# Fitting an antibody to a DUF1259 protein

How does an antibody cover a surface where prolines and aromatic rings lie beside glutamates? It must bury the oily groups without stranding the polar ones. That was the problem posed by this DUF1259 domain-containing protein from Planococcaceae.

Target sequence: MSEKERFAQTAQKVAALMKANFDLVAYECQIKKNRTFSILTNKASYICTLELAISFKQLADNGNACNKAEILLLPEEFPAFSFTLKEHAIPLPADSCQKLLANHRLISYYIETLEPPEHFAARLSAAFKTIEPLDNQSIWVY

Starting antibody Fv: VH: QITLKESGPTLVKPTQTLTLTCTFSGFSLRNYRESISWIRQPPGKALEWLASILGDDITFYNPSLKSRLTVTKDTSKNQVVLTMTNMDPVDTATYYCARRFRLYFDYWGQGTLVTVSS VL: DIQMTQSPSSLSTSVGDRVTITCRASQDIFFFLAWYQQKPGKAPKLLIYDADILESGVASRFSGSGSGTDFTFTISSLQPEDVATYFCQQRFEFPFTFGQGTKLEIK

Predicted starting complex, target first:
């Protein structure tokens, strides 16, 4: 099996775990998912989109790759999401990099690991189950 | 008109299983922005979060108590049920159910004191 | 688990005085902190959320400030009805944790 074929097979597994399509761009697998919801105020409603971006590159013979995720979350989603990541049977690698930016409306969560992309995706897929069924829900903003 | 009320036994013997019911009205557990949580307060001590249940029966438990706790819901009755096994006198506390809307507990039941003794 | 440490544990002061209570988190919780009031025999009542936002229907003499690990709750002019125990709560991650409480009394 060629290196190119193995990379494509891994991308297909990751995309299946994430229930999303992938793009191969410049030797990188990229997956984007959008969640939409209505923001309700006393005066109006607005449509907002929360993006998930996952990528991996440099798939090695041992199955490890450089994995990245940038995840937009509502603040109320973060405790369940982060807890599911931390308690997953496949633990985050000890050398993983995590960054978090937060305001009253949104949390931006960044994760970078060196591990098999399937492990990265399985862990994230489990965490997304805590928020996925609420796609297209309405929320109040005070 | 949001209300929550805890019901169940007030006296339990050590090793028995506690079952408490939270009956609620004025809202639904239809999204991840709303949940019902069980929170207890031993006499004179800090509040302790026990468990939360979201829509679609997604549940989270305090890791220190996870092996002893189960939370379920009955949507047709607007009820959430807490089961806590192997009760001990240190579990004597007032047990609350509370609604979390967005981030914080905005509505609480009146609480029910559960005493664990022989 | 994120520990929440309140100080003081109790406070006795006069009507009209300014009251200040502090809460410290064992790690950065950004602004994910709430303040509750609990009167004897009653459930807690939410006063302040997101560190500094007043809950609807709460008197304007209550306020909160801070971010990161250090947070402050203030009553600008103490009223007789404010006799209660006050708790902070972090909501940054599970398990949600509460401060030990500050018992507020009037001299």
């Amino acid at each position: 099996m060629s290196e190119k074929e193995r990379f494509a097979q891994t991308a297909q597994k990751v995309a299946a775990l994430m229930k999303a399509n992938f793009d191969l761009v410049a030797y990188e697998c990229q997956i984007k998912k959008n969640r939409t919801f209505s923001i309700l105020t006393n005066k109006a409603s607005y449509i907002c989109t929360l993006e998930l971006a996952i990528s991996f590159k440099q798939l090695a013979d041992n199955g490890n790759a450089c994995n990245k995720a940038e995840i937009l979350l509502l603040p109320e989603e973060f405790p369940a999401f982060s807890f599911t990541l931390k308690e997953h049977a496949i633990p985050l690698p000890a050398d993983s990099c995590q960054k978090l930016l937060a305001n009253h409306r949104l949390i931006s969560y960044y994760i970078e690991t060196l591990e098999p992309p399937e492990h990265f995706a399985a862990r994230l897929s489990a965490a997304f189950k805590t928020i996925e069924p609420l796609d297209n829900q309405s929320i109040w903003v005070y | 008109q949001i209300t929550l009320k805890e019901s169940g036994p007030t006296l339990v013997k050590p090793t028995q299983t506690l079952t408490l019911t939270c009956t609620f009205s004025g809202f639904s557990l239809r999204n991840y922005r709303e949940s019902i949580s069980w929170i207890r307060q031993p006499p004179g001590k800090a509040l302790e979060w026990l468990a939360s249940i979201l829509g679609d029966d997604i549940t989270f438990y305090n890791p220190s108590l996870k092996s002893r706790l189960t939370v379920t819901k009955d949507t047709s009755k607007n009820q959430v049920v807490l089961t806590m096994t192997n009760m001990d006198p240190v579990d004597t506390a007032t047990y609350y159910c509370a609604r979390r809307f967005r981030l914080y507990f905005d509505y609480w039941g009146q609480g029910t004191l559960v005493t664990v003794s022989s | 688990d994120i520990q929440m440490t309140q100080s003081p544990s109790s406070l006795s002061t006069s009507v009209g005085d300014r009251v200040t209570i502090t809460c410290r988190a064992s790690q950065d919780i950004f602004f994910f902190l709430a303040w509750y009031q609990q009167k004897p025999g009653k459930a807690p009542k939410l006063l302040i959320y997101d560190a500094d936002i007043l809950e609807s229907g709460v008197a304007s003499r209550f306020s909160g400030s801070g971010s990161g690990t250090d947070f402050t709750f203030t009553i600008s002019s103490l009223q007789p009805e404010d006799v209660a125990t006050y708790f902070c709560q972090q909501r940054f991650e599970f398990p949600f944790t509460f401060g030990q409480g500050t018992k507020l009394e009037i001299k």

All structures and binding effects here were computed, and only experiments could confirm them. Numbering is sequential along each chain, with HC and LC marking the antibody's heavy and light chains; unmarked residue numbers belong to the target. The parent means the best design so far.

## LC arginine 91 to aspartate

We begin in CDR-L3, where LC Arg91 hydrogen-bonded to the backbone of Pro75. Reversing its charge left computed binding about level, so the parent stayed. Aspartate lost that bond and only grazed Pro79, suggesting that arginine had offered little net benefit.

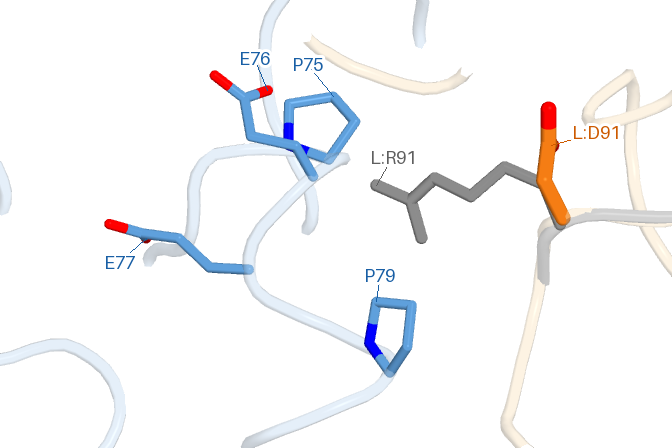
LC arginine 91 to aspartate, with the old side chain gray, the new one orange, and target Pro75, Glu76, Glu77 and Pro79 blue. The close-ups each come from a single predicted structure, whose polar contacts are dashed; the discussion ignores those that don't recur across predictions.

## HC tyrosine 61 to valine

HC Tyr61, in CDR-H2, merely brushed Phe83. Valine was predicted to be tolerated, but was not kept. It remained just as peripheral, and a new hydrogen bond from HC Tyr32 to Glu77 brought no evident gain.

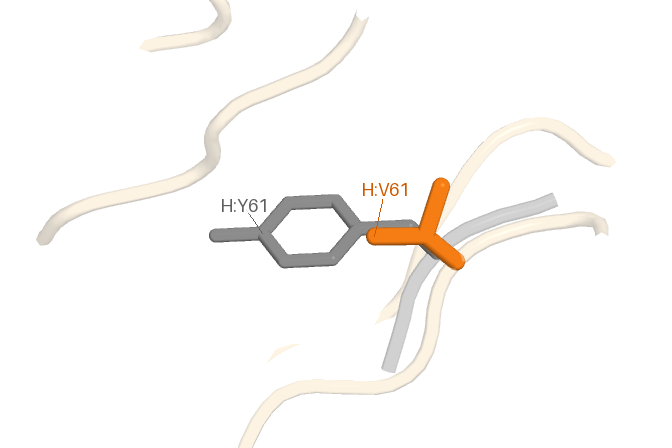
HC tyrosine 61 to valine, with no target residue near enough to draw.

## LC phenylalanine 94 to tryptophan

LC Phe94 lay against Pro79, Ala80 and Phe83 on a target helix. With tryptophan, the candidate scored below the parent and was dropped. Its pose was uncertain, so crowding by the larger ring was only a possible explanation.

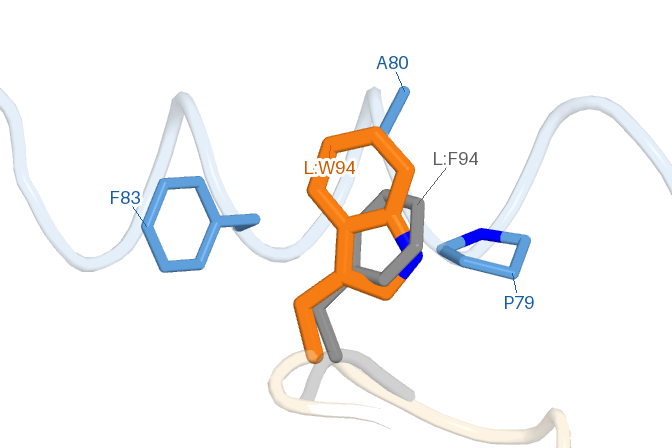
LC phenylalanine 94 to tryptophan, with target Pro79, Ala80 and Phe83.

## HC arginine 100 to lysine

In CDR-H3, HC Arg100 just reached Glu76. Lysine made little difference to computed binding, and the parent stood. It found no lasting target contact, and HC Tyr32 left Leu134, apparently at little cost.

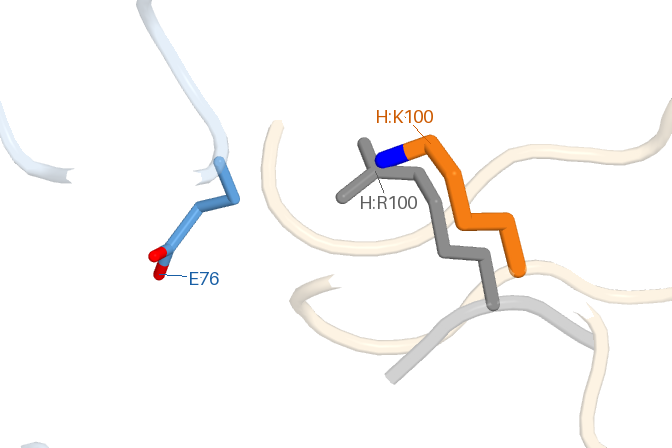
HC arginine 100 to lysine, with target Glu76.

## HC arginine 102 to isoleucine and HC leucine 103 to phenylalanine

Further along that loop, HC Arg102 skimmed Glu76, while HC Leu103 rested against Pro75 and Glu76. The double mutation scored alongside the parent and was set aside. Both new side chains met Glu76, but HC Phe60 lost Thr130, so gains and losses may have cancelled.

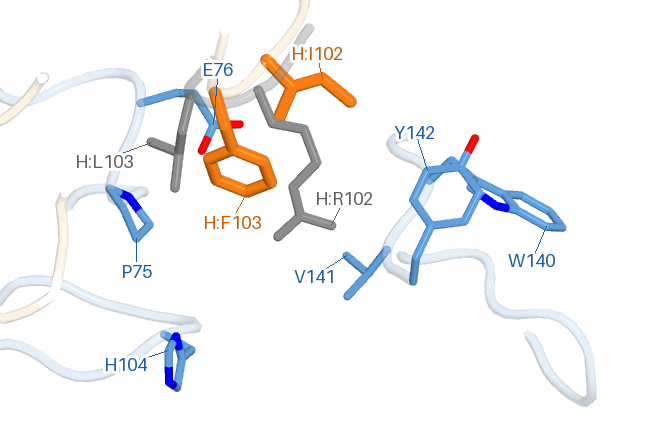
HC arginine 102 to isoleucine and HC leucine 103 to phenylalanine, with target residues including Pro75, Glu76 and Tyr142.

## HC leucine 54 to glutamine

HC Leu54, in CDR-H2, had no consistent partner on the target. With glutamine, computed binding went up, and this candidate became the parent. The amide hydrogen-bonded to the backbone of Thr130, which leucine's side chain could not do, and HC Tyr32 gained a bond to Glu77. Satisfying those polar groups probably helped.

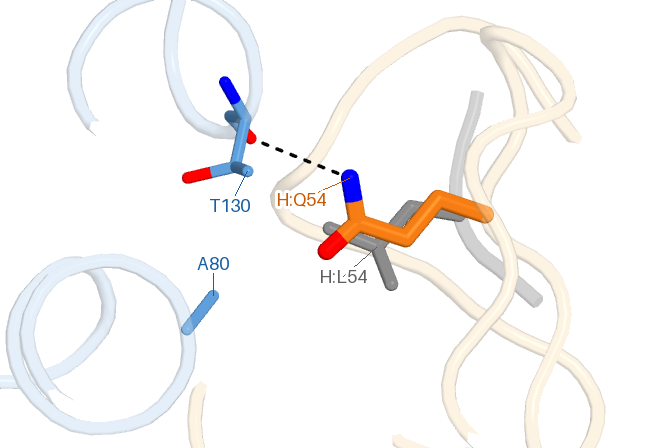
HC leucine 54 to glutamine, with target Ala80 and Thr130.

## LC aspartate 50 to glutamate

In CDR-L2, LC Asp50 sat against His104. Lengthening it to glutamate was predicted to be neutral, leaving the parent in place. The longer acid added a hydrogen bond to His104, perhaps offset by LC Arg91 slipping off Pro79.

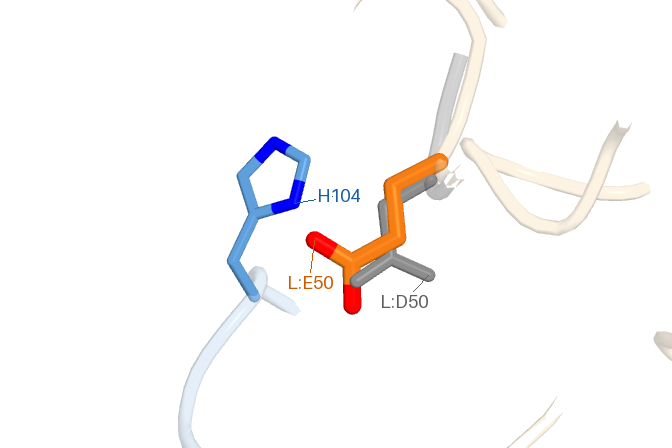
LC aspartate 50 to glutamate, with target His104.

## LC arginine 91 to alanine

In this parent, LC Arg91 leaned on Pro79. The alanine candidate was expected to be a far stronger binder, and it became the parent. Yet alanine scarcely reached Pro79, and contact with Ala102 simply passed from LC Phe31 to LC Phe32, hardly explaining the gain. Remember that aspartate had not helped. Perhaps this position needed a small, uncharged residue, sparing the cost of burying either charge.

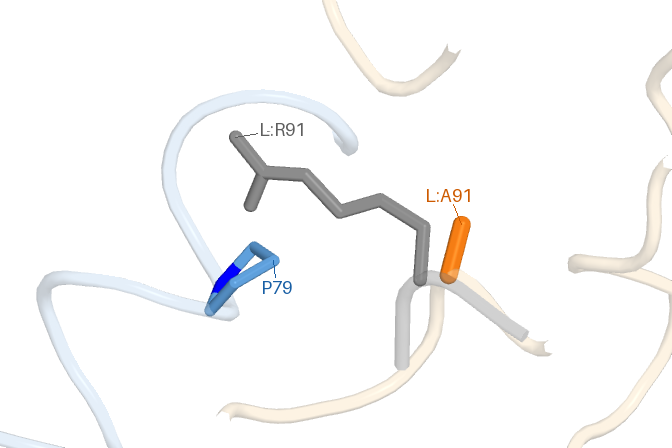
LC arginine 91 to alanine, with target Pro79.

## LC phenylalanine 92 to tryptophan

Next door, LC Phe92 covered Phe78 and Leu100. By the model, the tryptophan candidate was about as likely to bind, and it was not adopted. It kept both contacts and reached Ile107, while HC Phe101 met Tyr142. Phenylalanine apparently supplied enough hydrophobic surface already.

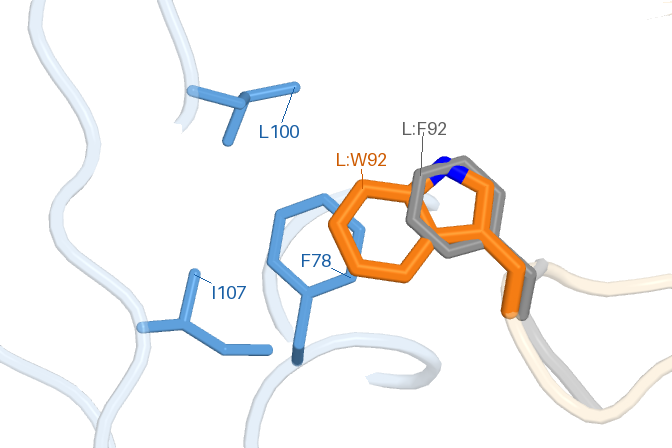
LC phenylalanine 92 to tryptophan, with target Phe78, Leu100 and Ile107.

## LC phenylalanine 92 to histidine and LC phenylalanine 94 to arginine

Together, these two rings spanned Phe78, Pro79, Ala80, Phe83 and Leu100. Computed binding fell sharply when both were replaced, and the parent was retained. Histidine held Phe78 but lost Leu100, while arginine kept its predecessor's three partners. Burying polar groups against an oily patch was probably costly, though neither mutation could be blamed alone.

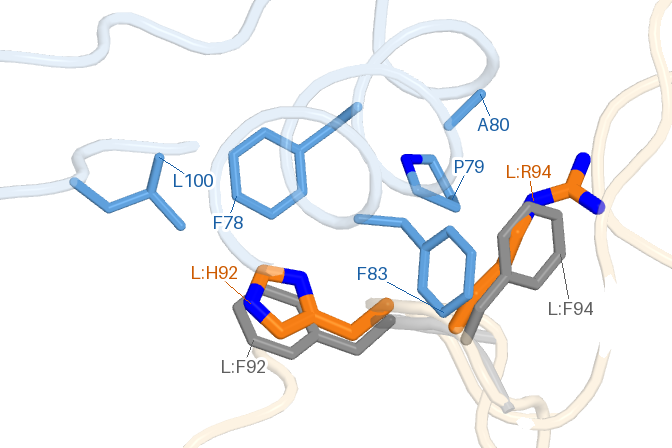
LC phenylalanine 92 to histidine and LC phenylalanine 94 to arginine, with target Phe78, Pro79, Ala80, Phe83 and Leu100.

## HC arginine 30 to lysine and LC phenylalanine 32 to tyrosine

Now consider each chain's first CDR. HC Arg30 lightly touched Leu134, and LC Phe32 contacted Pro75, Ala102 and Ile107. The paired mutations were predicted to be advantageous, and both were carried forward.

Lysine stayed marginal. Tyrosine nestled against Pro75, Pro79 and Ile107 and hydrogen-bonded to the Pro75 backbone, while LC Phe31 also reached Pro75. The added hydroxyl offered a plausible explanation, but the mutations were never tested separately.

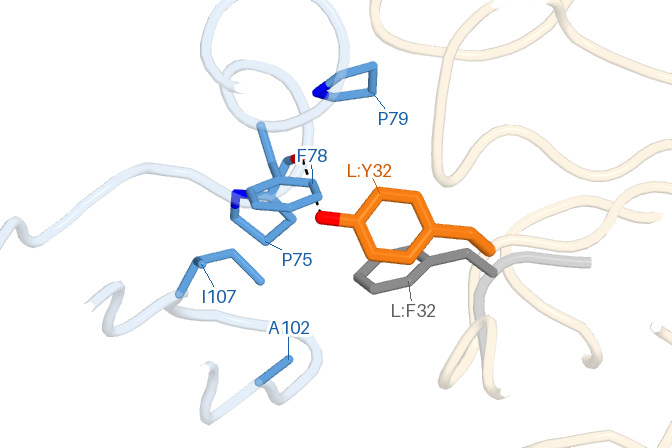
LC phenylalanine 32 to tyrosine, with target Pro75, Phe78, Pro79, Ala102 and Ile107.

## HC arginine 102 to isoleucine

By now, HC Arg102 lay along Glu76 and Tyr142, forming a salt bridge with the glutamate. The isoleucine candidate was expected to be a weaker binder and was discarded. It retained only packing against Glu76, and HC Tyr32 and HC Arg33 lost Trp140, although the latter gained Ile139. In the earlier pairing there had been no salt bridge here to lose, which may explain the difference.

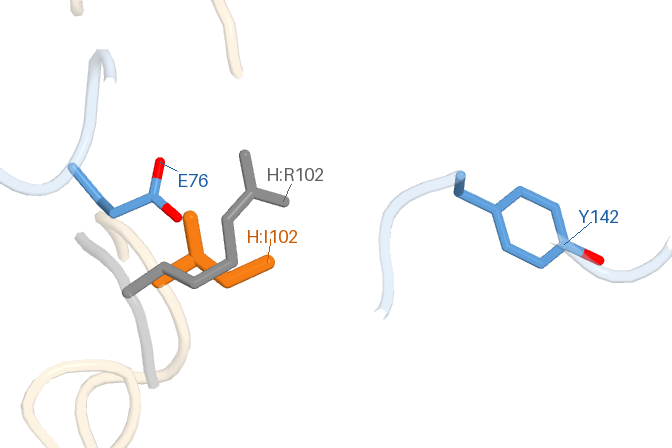
HC arginine 102 to isoleucine, with target Glu76 and Tyr142.

## HC arginine 33 to isoleucine and HC leucine 103 to arginine

HC Arg33, in CDR-H1, also formed a salt bridge with Glu76, besides touching Trp140 and Tyr142 and hydrogen-bonding to the Val141 backbone. HC Leu103 contacted Glu76 and Pro79. Changing both was predicted to be tolerated, without displacing the parent.

Isoleucine settled against Glu76 and Trp140, and arginine against Pro75. LC Tyr32 switched its backbone bond from Pro75 to Asn103. New packing, including HC Phe101 against Tyr142, may have compensated for the lost contacts.

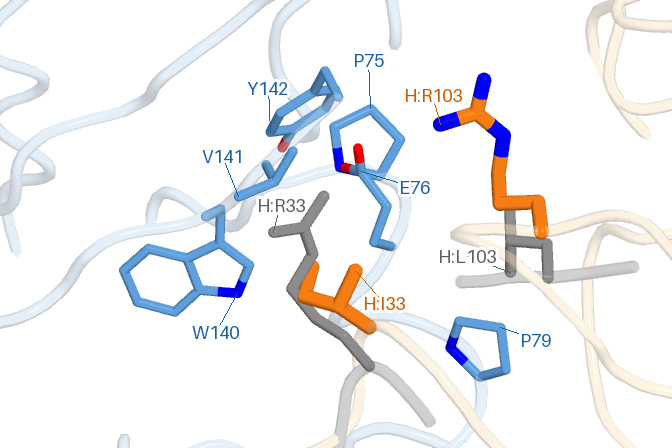
HC arginine 33 to isoleucine and HC leucine 103 to arginine, with target residues including Pro75, Glu76 and Trp140.

## LC phenylalanine 94 to tryptophan

LC Phe94 still rested on Pro79, Ala80 and Phe83. With tryptophan, computed binding again went down, and phenylalanine stayed. The larger ring lost Ala80, although HC Pro63 gained Glu87. Tryptophan probably fitted this helix less snugly.

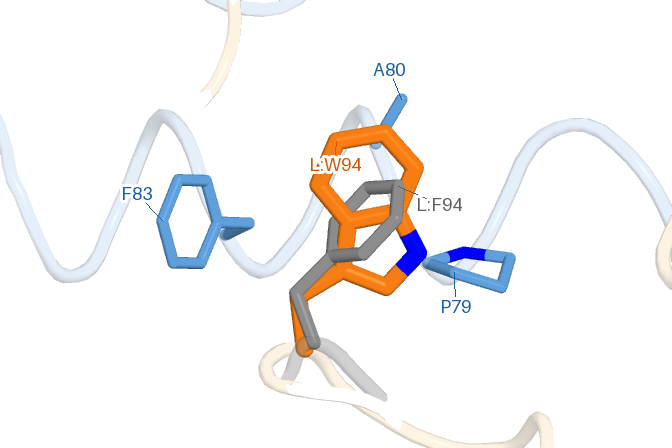
LC phenylalanine 94 to tryptophan, beside target Pro79, Ala80 and Phe83.

## What the predictions favored

The best design combined HC leucine 54 to glutamine, LC arginine 91 to alanine, HC arginine 30 to lysine and LC phenylalanine 32 to tyrosine. Its interface was modelled with confidence, and it was expected to be a far stronger binder than the start.

Final sequence: VH: QITLKESGPTLVKPTQTLTLTCTFSGFSLKNYRESISWIRQPPGKALEWLASIQGDDITFYNPSLKSRLTVTKDTSKNQVVLTMTNMDPVDTATYYCARRFRLYFDYWGQGTLVTVSS VL: DIQMTQSPSSLSTSVGDRVTITCRASQDIFFYLAWYQQKPGKAPKLLIYDADILESGVASRFSGSGSGTDFTFTISSLQPEDVATYFCQQAFEFPFTFGQGTKLEIK

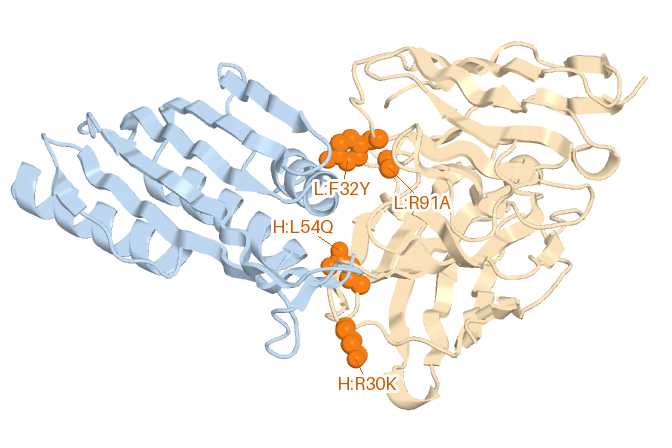
The final complex, with the target pale blue, the antibody pale orange and the mutated side chains as orange spheres.

So what did this target want? The predictions favored aromatic cover from Phe78 to Phe83, supplied by LC Phe92, LC Phe94, LC Phe96 and HC Phe60, with a small, neutral residue at LC 91. Around that patch, the preferred design bonded to the target backbone through HC Gln54 and LC Tyr32. It met Glu76 with HC Arg102 and HC Arg33, though the latter was replaceable in one paired mutation.

The predictions argued against charge at LC 91, tryptophan at LC 94, polar residues at LC 92 and LC 94 together, and giving up the HC Arg102 salt bridge once it had formed.